# Side chains at a nanobody interface with PrtN

The target is the pyocin activator protein PrtN from Alteromonadales: MKTAYMLLAQFEEAIIPLGKVCDDYFGCSLRTAMNKAKAEDLPIPTFKIGSSAKAPYYIHLNDLAEYIDAQRAKAKEEWFKVNT

The starting binder is a 118-residue nanobody: EVQLVESGGGLVQPGGSLTLSCAASGFTFSDYLMAWYRQAPGKKRELVAGILTDGDTDYMDSVKGRFTISRDNAKNSVYLQMNSLRAEDTAVYYCAAFDLRTVEGSYWGQGTLVTVSS

Computed backbone of the complex, before any changes:
């Protein structure tokens, strides 16, 4: 199964508010994640829709899927080094 | 305006078949991932099947081999062929559209009820 389908099963959206992902994927509170997003310090690009400073941060489902796939590939490579 | 309209739901006996249809308007259908979700009473909504813009498909494990998703970009429509229906397939089925390339977000239909009962 493609990671995008797995994420759609979970989030039911193509653009995901940062608050829905910050704990599980970045290990931090929404406030910390917002500070990192403003500083371009998250491992995934974030964006706002519209021009309001109050607009929430979002991430795109495809970018999250690519991040997950890259982390999995890196973990497999490290596992292979130790176990073969 | 954007509309997704499901049809084809109804009452069917276990082992039977139904075809759900979803007609889309108000957006560039060929640019969207199309999906069917379902929600049984008292349960969380779950992804049943999806079809990418290039025709690649995926299914939840419990429907693999029984359900087939397809799309017809010329008719702006997505279909769910449901065979070998079981009581646990009873749910409201929703059509959904997602643009994985832009920030346009998602669209949802109103749902169509499928009841599998003897």
């Amino acid at each position: 199964m493609k990671t995008a389908y797995m994420l759609l099963a979970q989030f039911e959206e193509a653009i995901i508010p940062l608050g829905k992902v910050c704990d599980d994927y970045f290990g931090c509170s929404l406030r910390t994640a917002m500070n990192k997003a403003k500083a371009e310090d998250l491992p995934i690009p974030t964006f706002k829709i519209g021009s309001s400073a109050k607009a929430p941060y979002y991430i795109h489902l495809n970018d999250l899927a690519e991040y997950i796939d890259a982390q999995r590939a890196k973990a497999k490579e490290e596992w292979f080094k130790v176990n073969t | 305006e954007v509309q997704l309209v499901e049809s084809g739901g109804g009452l069917v006996q276990p082992g039977g078949s139904l075809t759900l249809s979803c007609a889309a308007s108000g957006f560039t259908f060929s640019d969207y991932l199309m999906a069917w979700y379902r929600q049984a009473p008292g349960k969380k909504r779950e992804l049943v099947a999806g079809i990418l813009t290039d025709g690649d498909t995926d299914y939840m494990d419990s429907v693999k081999g029984r359900f087939t998703i397809s799309r017809d970009n010329a008719k702006n429509s997505v279909y769910l062929q449901m065979n070998s229906l079981r009581a646990e397939d009873t749910a409201v089925y929703y059509c959904a559209a997602f643009d994985l390339r832009t920030v346009e977000g998602s669209y949802w239909g109103q749902g169509t009820l499928v009841t599998v009962s003897s």

The site comprises the target's Met1 and Lys2, a helix bearing Tyr5, Leu8 and Ala9, a loop from Glu12 to Ala14, and a patch around Ile15, Phe47 and His60. The nanobody's binding loops CDR1 and CDR2 meet the helix, CDR3 reaches across to the patch, and framework residues touch the helix and Glu12. Numbering is sequential along each chain, not by an antibody scheme.

All structures and binding changes here are computed predictions, not measurements. Each candidate is compared with the parent sequence, the best design so far.

## 1. Tyrosine 59 to serine

Predicted binding is essentially unchanged. The binder's Tyr59 only grazes target Met1, and serine makes no lasting contact, so the ring seems to contribute little. The substitution is not kept.

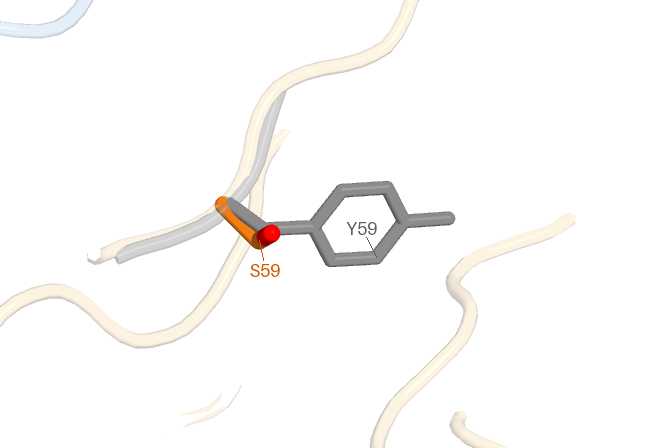
Tyrosine 59 to serine, with the old side chain gray and the new one orange; target residues, otherwise blue, are too distant to appear. Only one of the repeated predictions is pictured each time, with dashes for its possible hydrogen bonds; the description keeps to bonds found in a majority of the models.

## 2. Phenylalanine 98 to histidine

The modelled interface deteriorates. Phe98 of CDR3 lies against the target's Leu8, Glu12 and Glu13. The candidate cannot be placed reliably, leaving its contacts unknown, but a smaller, more polar ring may cover Leu8 and the glutamates' carbon chains less well.

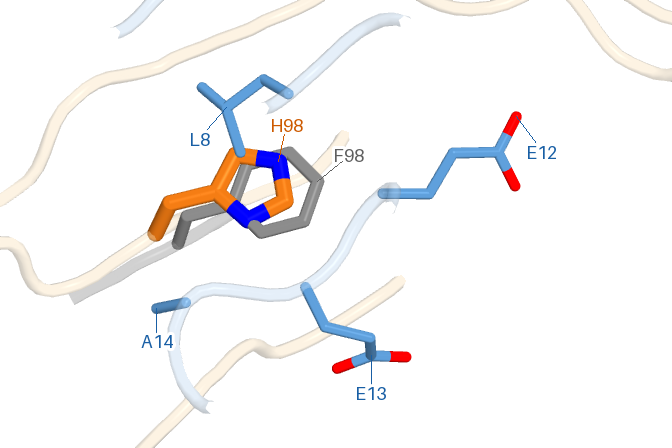
Phenylalanine 98 to histidine, beside target Leu8, Glu12, Glu13 and Ala14.

## 3. Aspartate 56 to tryptophan, phenylalanine 98 to arginine

Computed binding goes down sharply. Tryptophan cannot keep the salt bridge from the binder's Asp56 to target Lys2, and arginine puts a flexible, charged chain where a ring met target Leu8. With no dependable structure, either or both could be responsible.

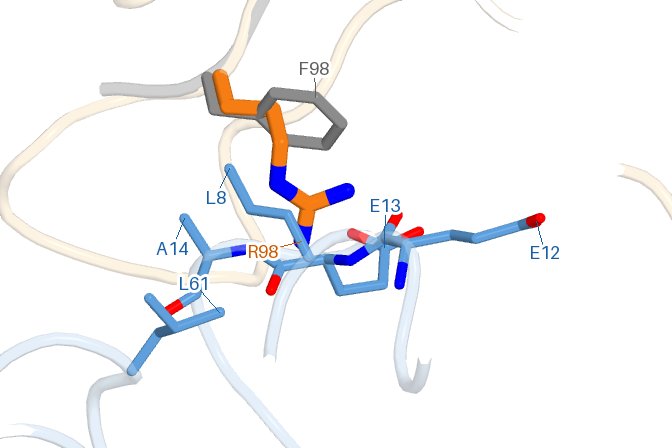
Phenylalanine 98 to arginine, overlaid on the parent's pose near target Leu8, Glu12, Glu13 and Leu61.

## 4. Phenylalanine 98 to tryptophan

This candidate is predicted to bind worse. Its position on the target is uncertain, but being aromatic is apparently not enough. The space between target Leu8 and the acidic loop may fit phenylalanine better than a larger double ring.

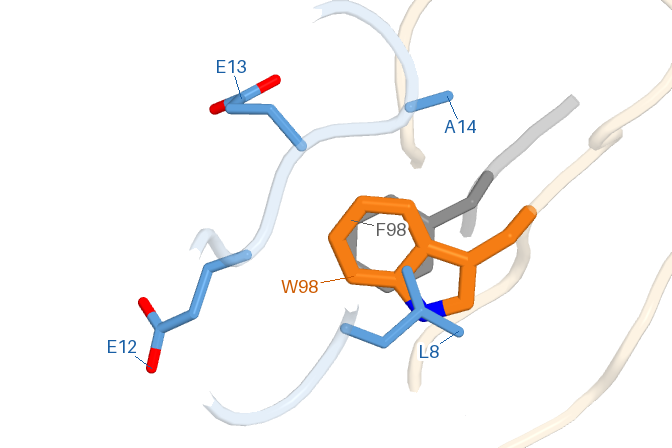
Phenylalanine 98 to tryptophan, with target Leu8, Glu12, Glu13 and Ala14.

## 5. Glycine 50 to tryptophan, aspartate 58 to methionine

Predicted binding is much weaker. In the parent's CDR2, Gly50 brushes target Tyr5, while Asp58 rests on target Met1 and Tyr5. Tryptophan may crowd the helix and methionine may disturb the packing, but no trustworthy arrangement emerges and the effects cannot be separated.

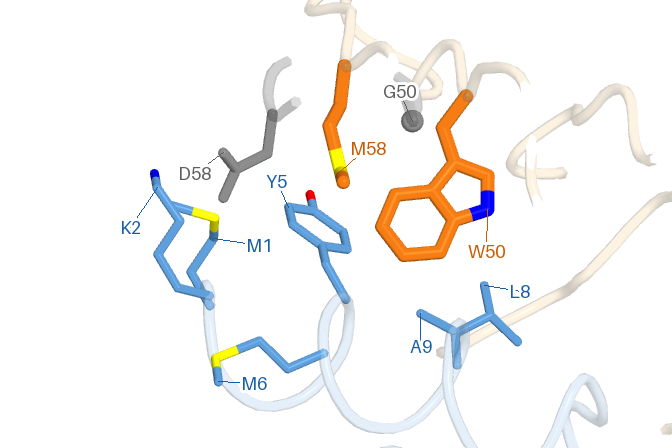
Glycine 50 to tryptophan and aspartate 58 to methionine, near target Met1, Lys2, Tyr5 and Leu8.

## 6. Glycine 50 to aspartate

The modelled interface deteriorates greatly. The new contacts are unresolved, but there may be little room for a side chain beside target Tyr5, and burying a charge there would be costly. Crowding would also fit candidate 5.

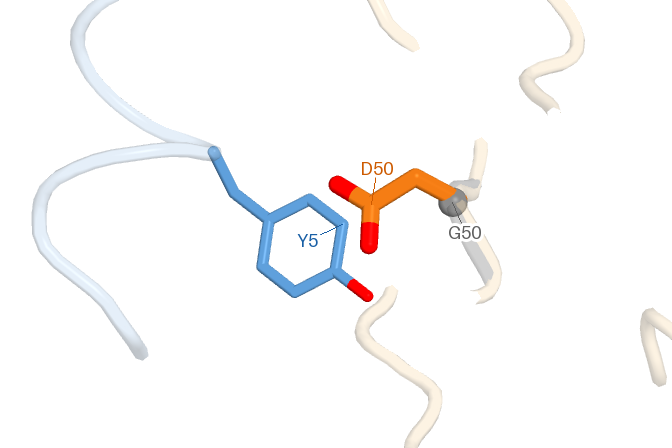
Glycine 50 to aspartate, superimposed on the parent's pose beside target Tyr5.

## 7. Aspartate 99 to asparagine

Computed binding goes up. Asp99 of CDR3 only skims the target's Ala14 and His60, whereas Asn99 hydrogen-bonds to His60 through its own backbone. Removing the charge may therefore help indirectly, by letting the loop settle differently. Although the binder's Val103 loses its packing against target Ile15, this candidate becomes the parent sequence.

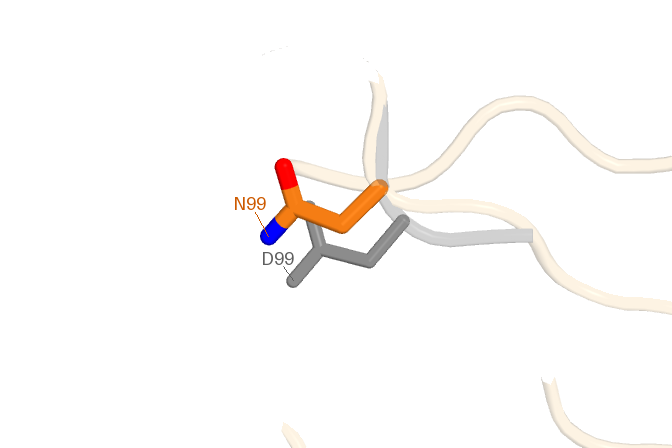
Aspartate 99 to asparagine, with no target residue near enough to draw.

## 8. Leucine 33 to phenylalanine, aspartate 56 to asparagine

Predicted binding is weaker. Leu33 of CDR1 sits against target Tyr5 and Leu8, where a rigid ring may fit poorly, and neutral Asn56 cannot form a salt bridge with target Lys2. Both explanations remain open, since the complex is not modelled with confidence.

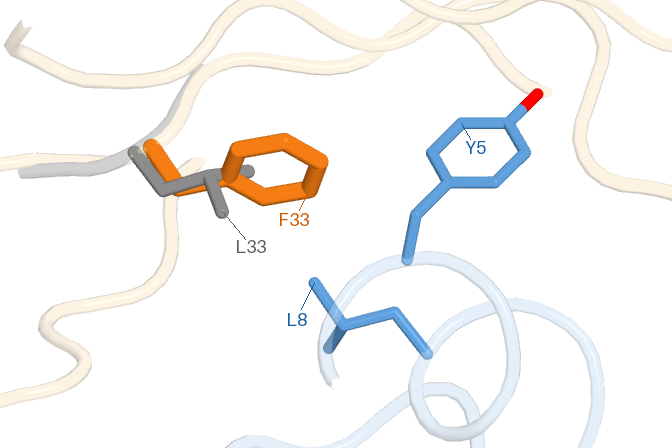
Leucine 33 to phenylalanine, next to target Tyr5 and Leu8.

## 9. Phenylalanine 98 to leucine, leucine 100 to phenylalanine

The candidate is predicted to bind far worse. The parent's Phe98 covers target Leu8 and Glu12 through Ala14, while Leu100 leans on target His60 and Asn62, its backbone bonding to His60. The swap yields no reliable placement. Composition is unchanged, which suggests that shape at each position matters beyond overall hydrophobicity.

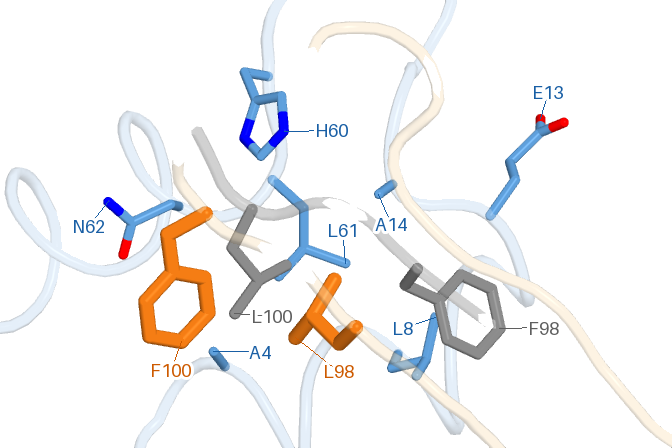
Phenylalanine 98 to leucine and leucine 100 to phenylalanine, among target Leu8, Glu13, His60 and Asn62.

## 10. Threonine 102 to leucine

Computed binding holds about level. Residue 102 hydrogen-bonds to target His60 through its backbone, and leucine preserves this. Elsewhere, the binder's Val103 regains target Ile15, but two hydrogen bonds disappear: Leu100 to target His60 and Ser106 to target Glu13. Gains and losses may cancel, and the parent sequence stays.

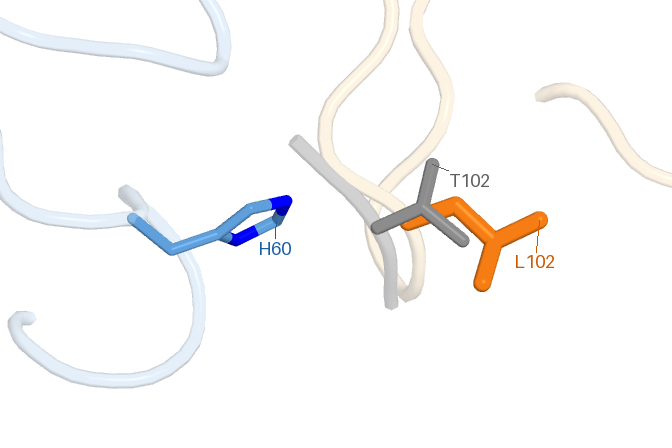
Threonine 102 to leucine, beside target His60.

## 11. Asparagine 99 to phenylalanine

With this substitution, computed binding goes down. Whether the backbone bond from position 99 to target His60 survives is unknown, as the structure is uncertain. A bulky ring might disfavor the loop shape that small, neutral asparagine allows.

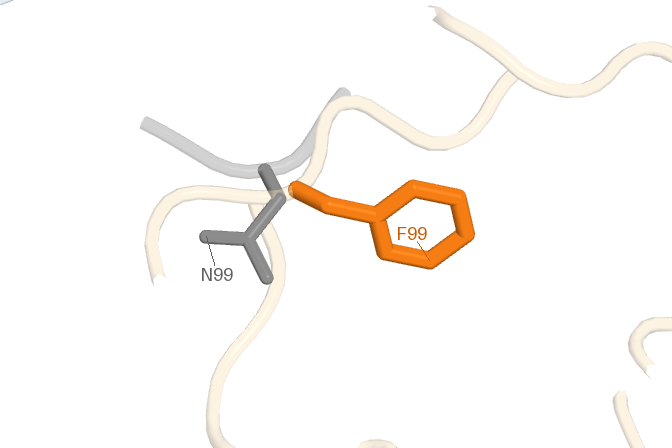
Asparagine 99 to phenylalanine, with no target residue within drawing range.

## 12. Leucine 33 to isoleucine, phenylalanine 98 to threonine

The modelled interface deteriorates severely. Both original residues touch target Leu8, and both replacements branch close to the backbone, with threonine also much smaller than phenylalanine. Packing around Leu8 may suffer from two sides, though no credible pose confirms this or divides the blame.

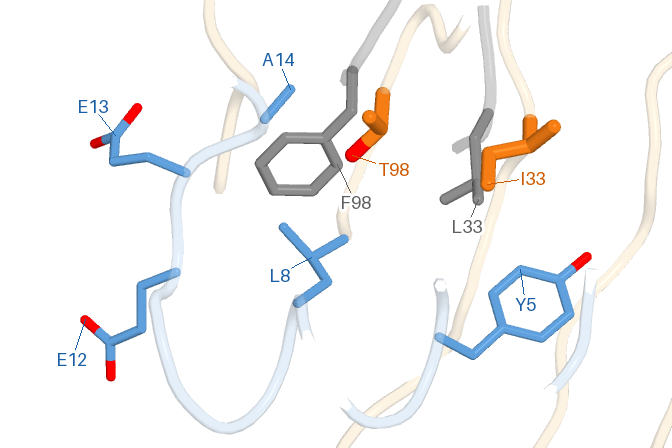
Leucine 33 to isoleucine and phenylalanine 98 to threonine, with target Tyr5, Leu8, Glu12 and Glu13.

## 13. Leucine 33 to tyrosine, tyrosine 59 to lysine

Predicted binding is far weaker. The new geometry is unclear, but as in candidate 8, a ring may be too large where Leu33 meets target Tyr5 and Leu8. Position 59 tolerates serine, yet a positive charge near target Met1 could carry its own cost.

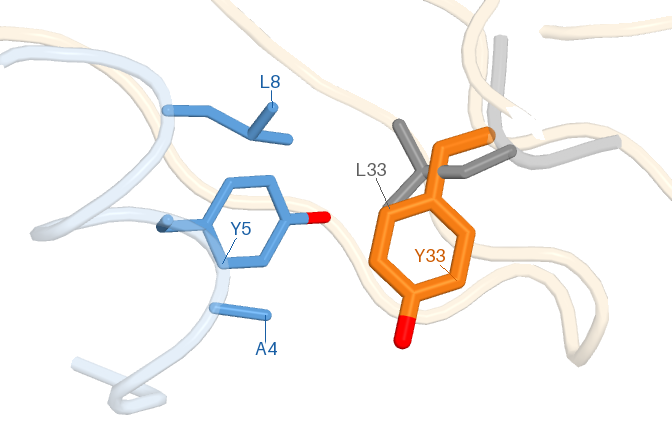
Leucine 33 to tyrosine, near target Ala4, Tyr5 and Leu8.

## 14. Arginine 101 to tyrosine

The candidate is predicted to bind about as well as its parent. Arg101 of CDR3 makes only glancing contact with target His60, and tyrosine is similarly marginal against His60 and Asn62. Neither side chain appears to do much for the interface, and arginine stays.

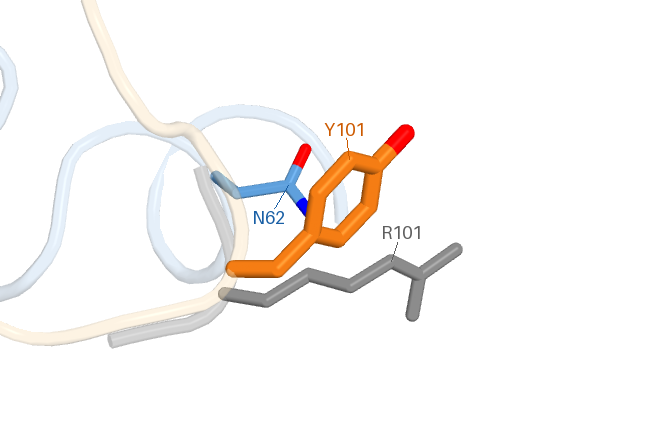
Arginine 101 to tyrosine, beside target Asn62.

## 15. Threonine 102 to leucine, glycine 105 to proline

The modelled interface improves, and both substitutions enter the parent sequence. As in candidate 10, Leu102 keeps its backbone bond to target His60, Leu100 loses its own, and Val103 regains target Ile15. Gly105 lightly touches target Ala14 and Ile15, while Pro105 has no persistent contact.

Since Leu102 alone makes little difference, the gain points to proline, by itself or together with leucine. The contacts do not explain it, although proline may stiffen CDR3 in a suitable shape.

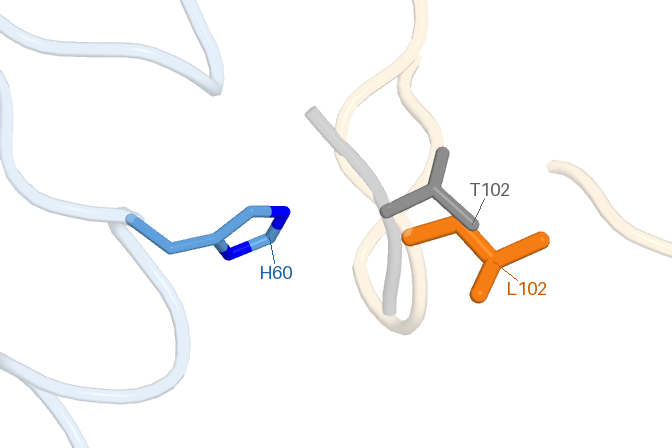
Threonine 102 to leucine, shown with target His60.

## 16. Leucine 52 to phenylalanine

Predicted binding is stronger, and the substitution is kept. Leu52 of CDR2 meets target Lys2 and Tyr5 in the starting design, but packs only against Met1 in the current parent. Phe52 spreads over target Lys2, Ala4 and Tyr5, and the binder's Asp54 gains a salt bridge to Lys2. The broad ring plausibly suits a surface made of lysine's carbon chain, a methyl group and another ring.

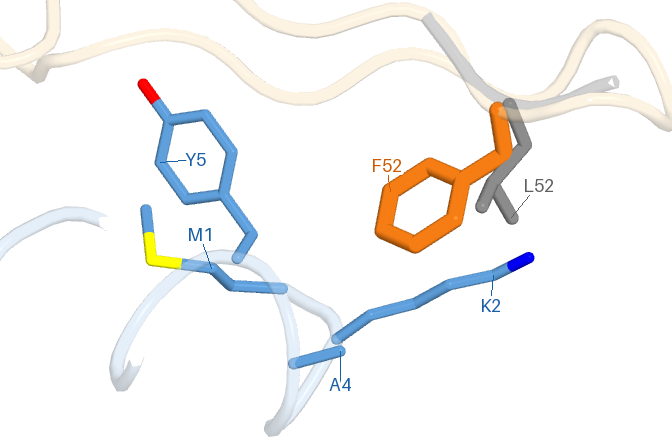
Leucine 52 to phenylalanine, among target Met1, Lys2, Ala4 and Tyr5.

## What the target asks of a binder

The best design is candidate 16: EVQLVESGGGLVQPGGSLTLSCAASGFTFSDYLMAWYRQAPGKKRELVAGIFTDGDTDYMDSVKGRFTISRDNAKNSVYLQMNSLRAEDTAVYYCAAFNLRLVEPSYWGQGTLVTVSS

It carries Phe52, Asn99, Leu102 and Pro105. Its interface is modelled with confidence, and it is predicted to bind far better than the start.

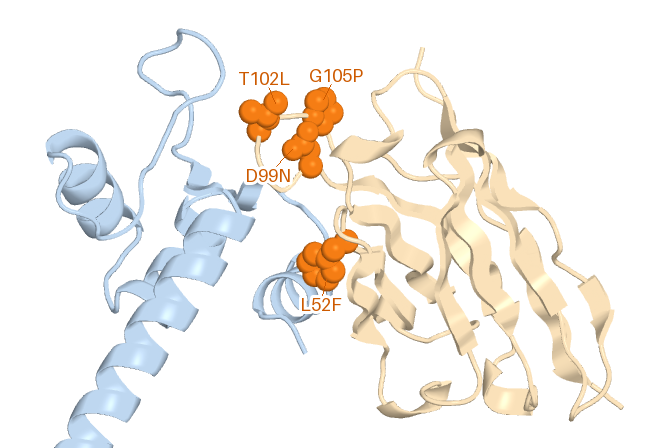
The final complex, with the target pale blue, the binder pale orange and the side chains that differ from the start as orange spheres.

Around target Tyr5 and Leu8, the predictions favor closely fitted nonpolar side chains: leucine at binder position 33 and phenylalanine at 52 and 98, with glycine leaving room at 50. Complementary charges flank this core, as the binder's Asp54 and Asp56 pair with target Lys2, and its Arg45 with target Glu12. Arg45 is never varied, nor are the binder's contacting Tyr37, Leu47 and Trp108, so their preferences are untested.

Near target His60 and Asn62, the favored CDR3 hydrogen-bonds through its backbone at 99, 100 and 102, while Val103 covers target Ile15 and Phe47. Small, neutral asparagine at 99 and the Leu102 and Pro105 pair appear to support this arrangement.

The predictions argue against aspartate at 50, phenylalanine at 99 and replacing Phe98. Rings at 33, bulk at 50 and loss of the charge at 56 also look unfavorable, though that evidence comes only from paired substitutions.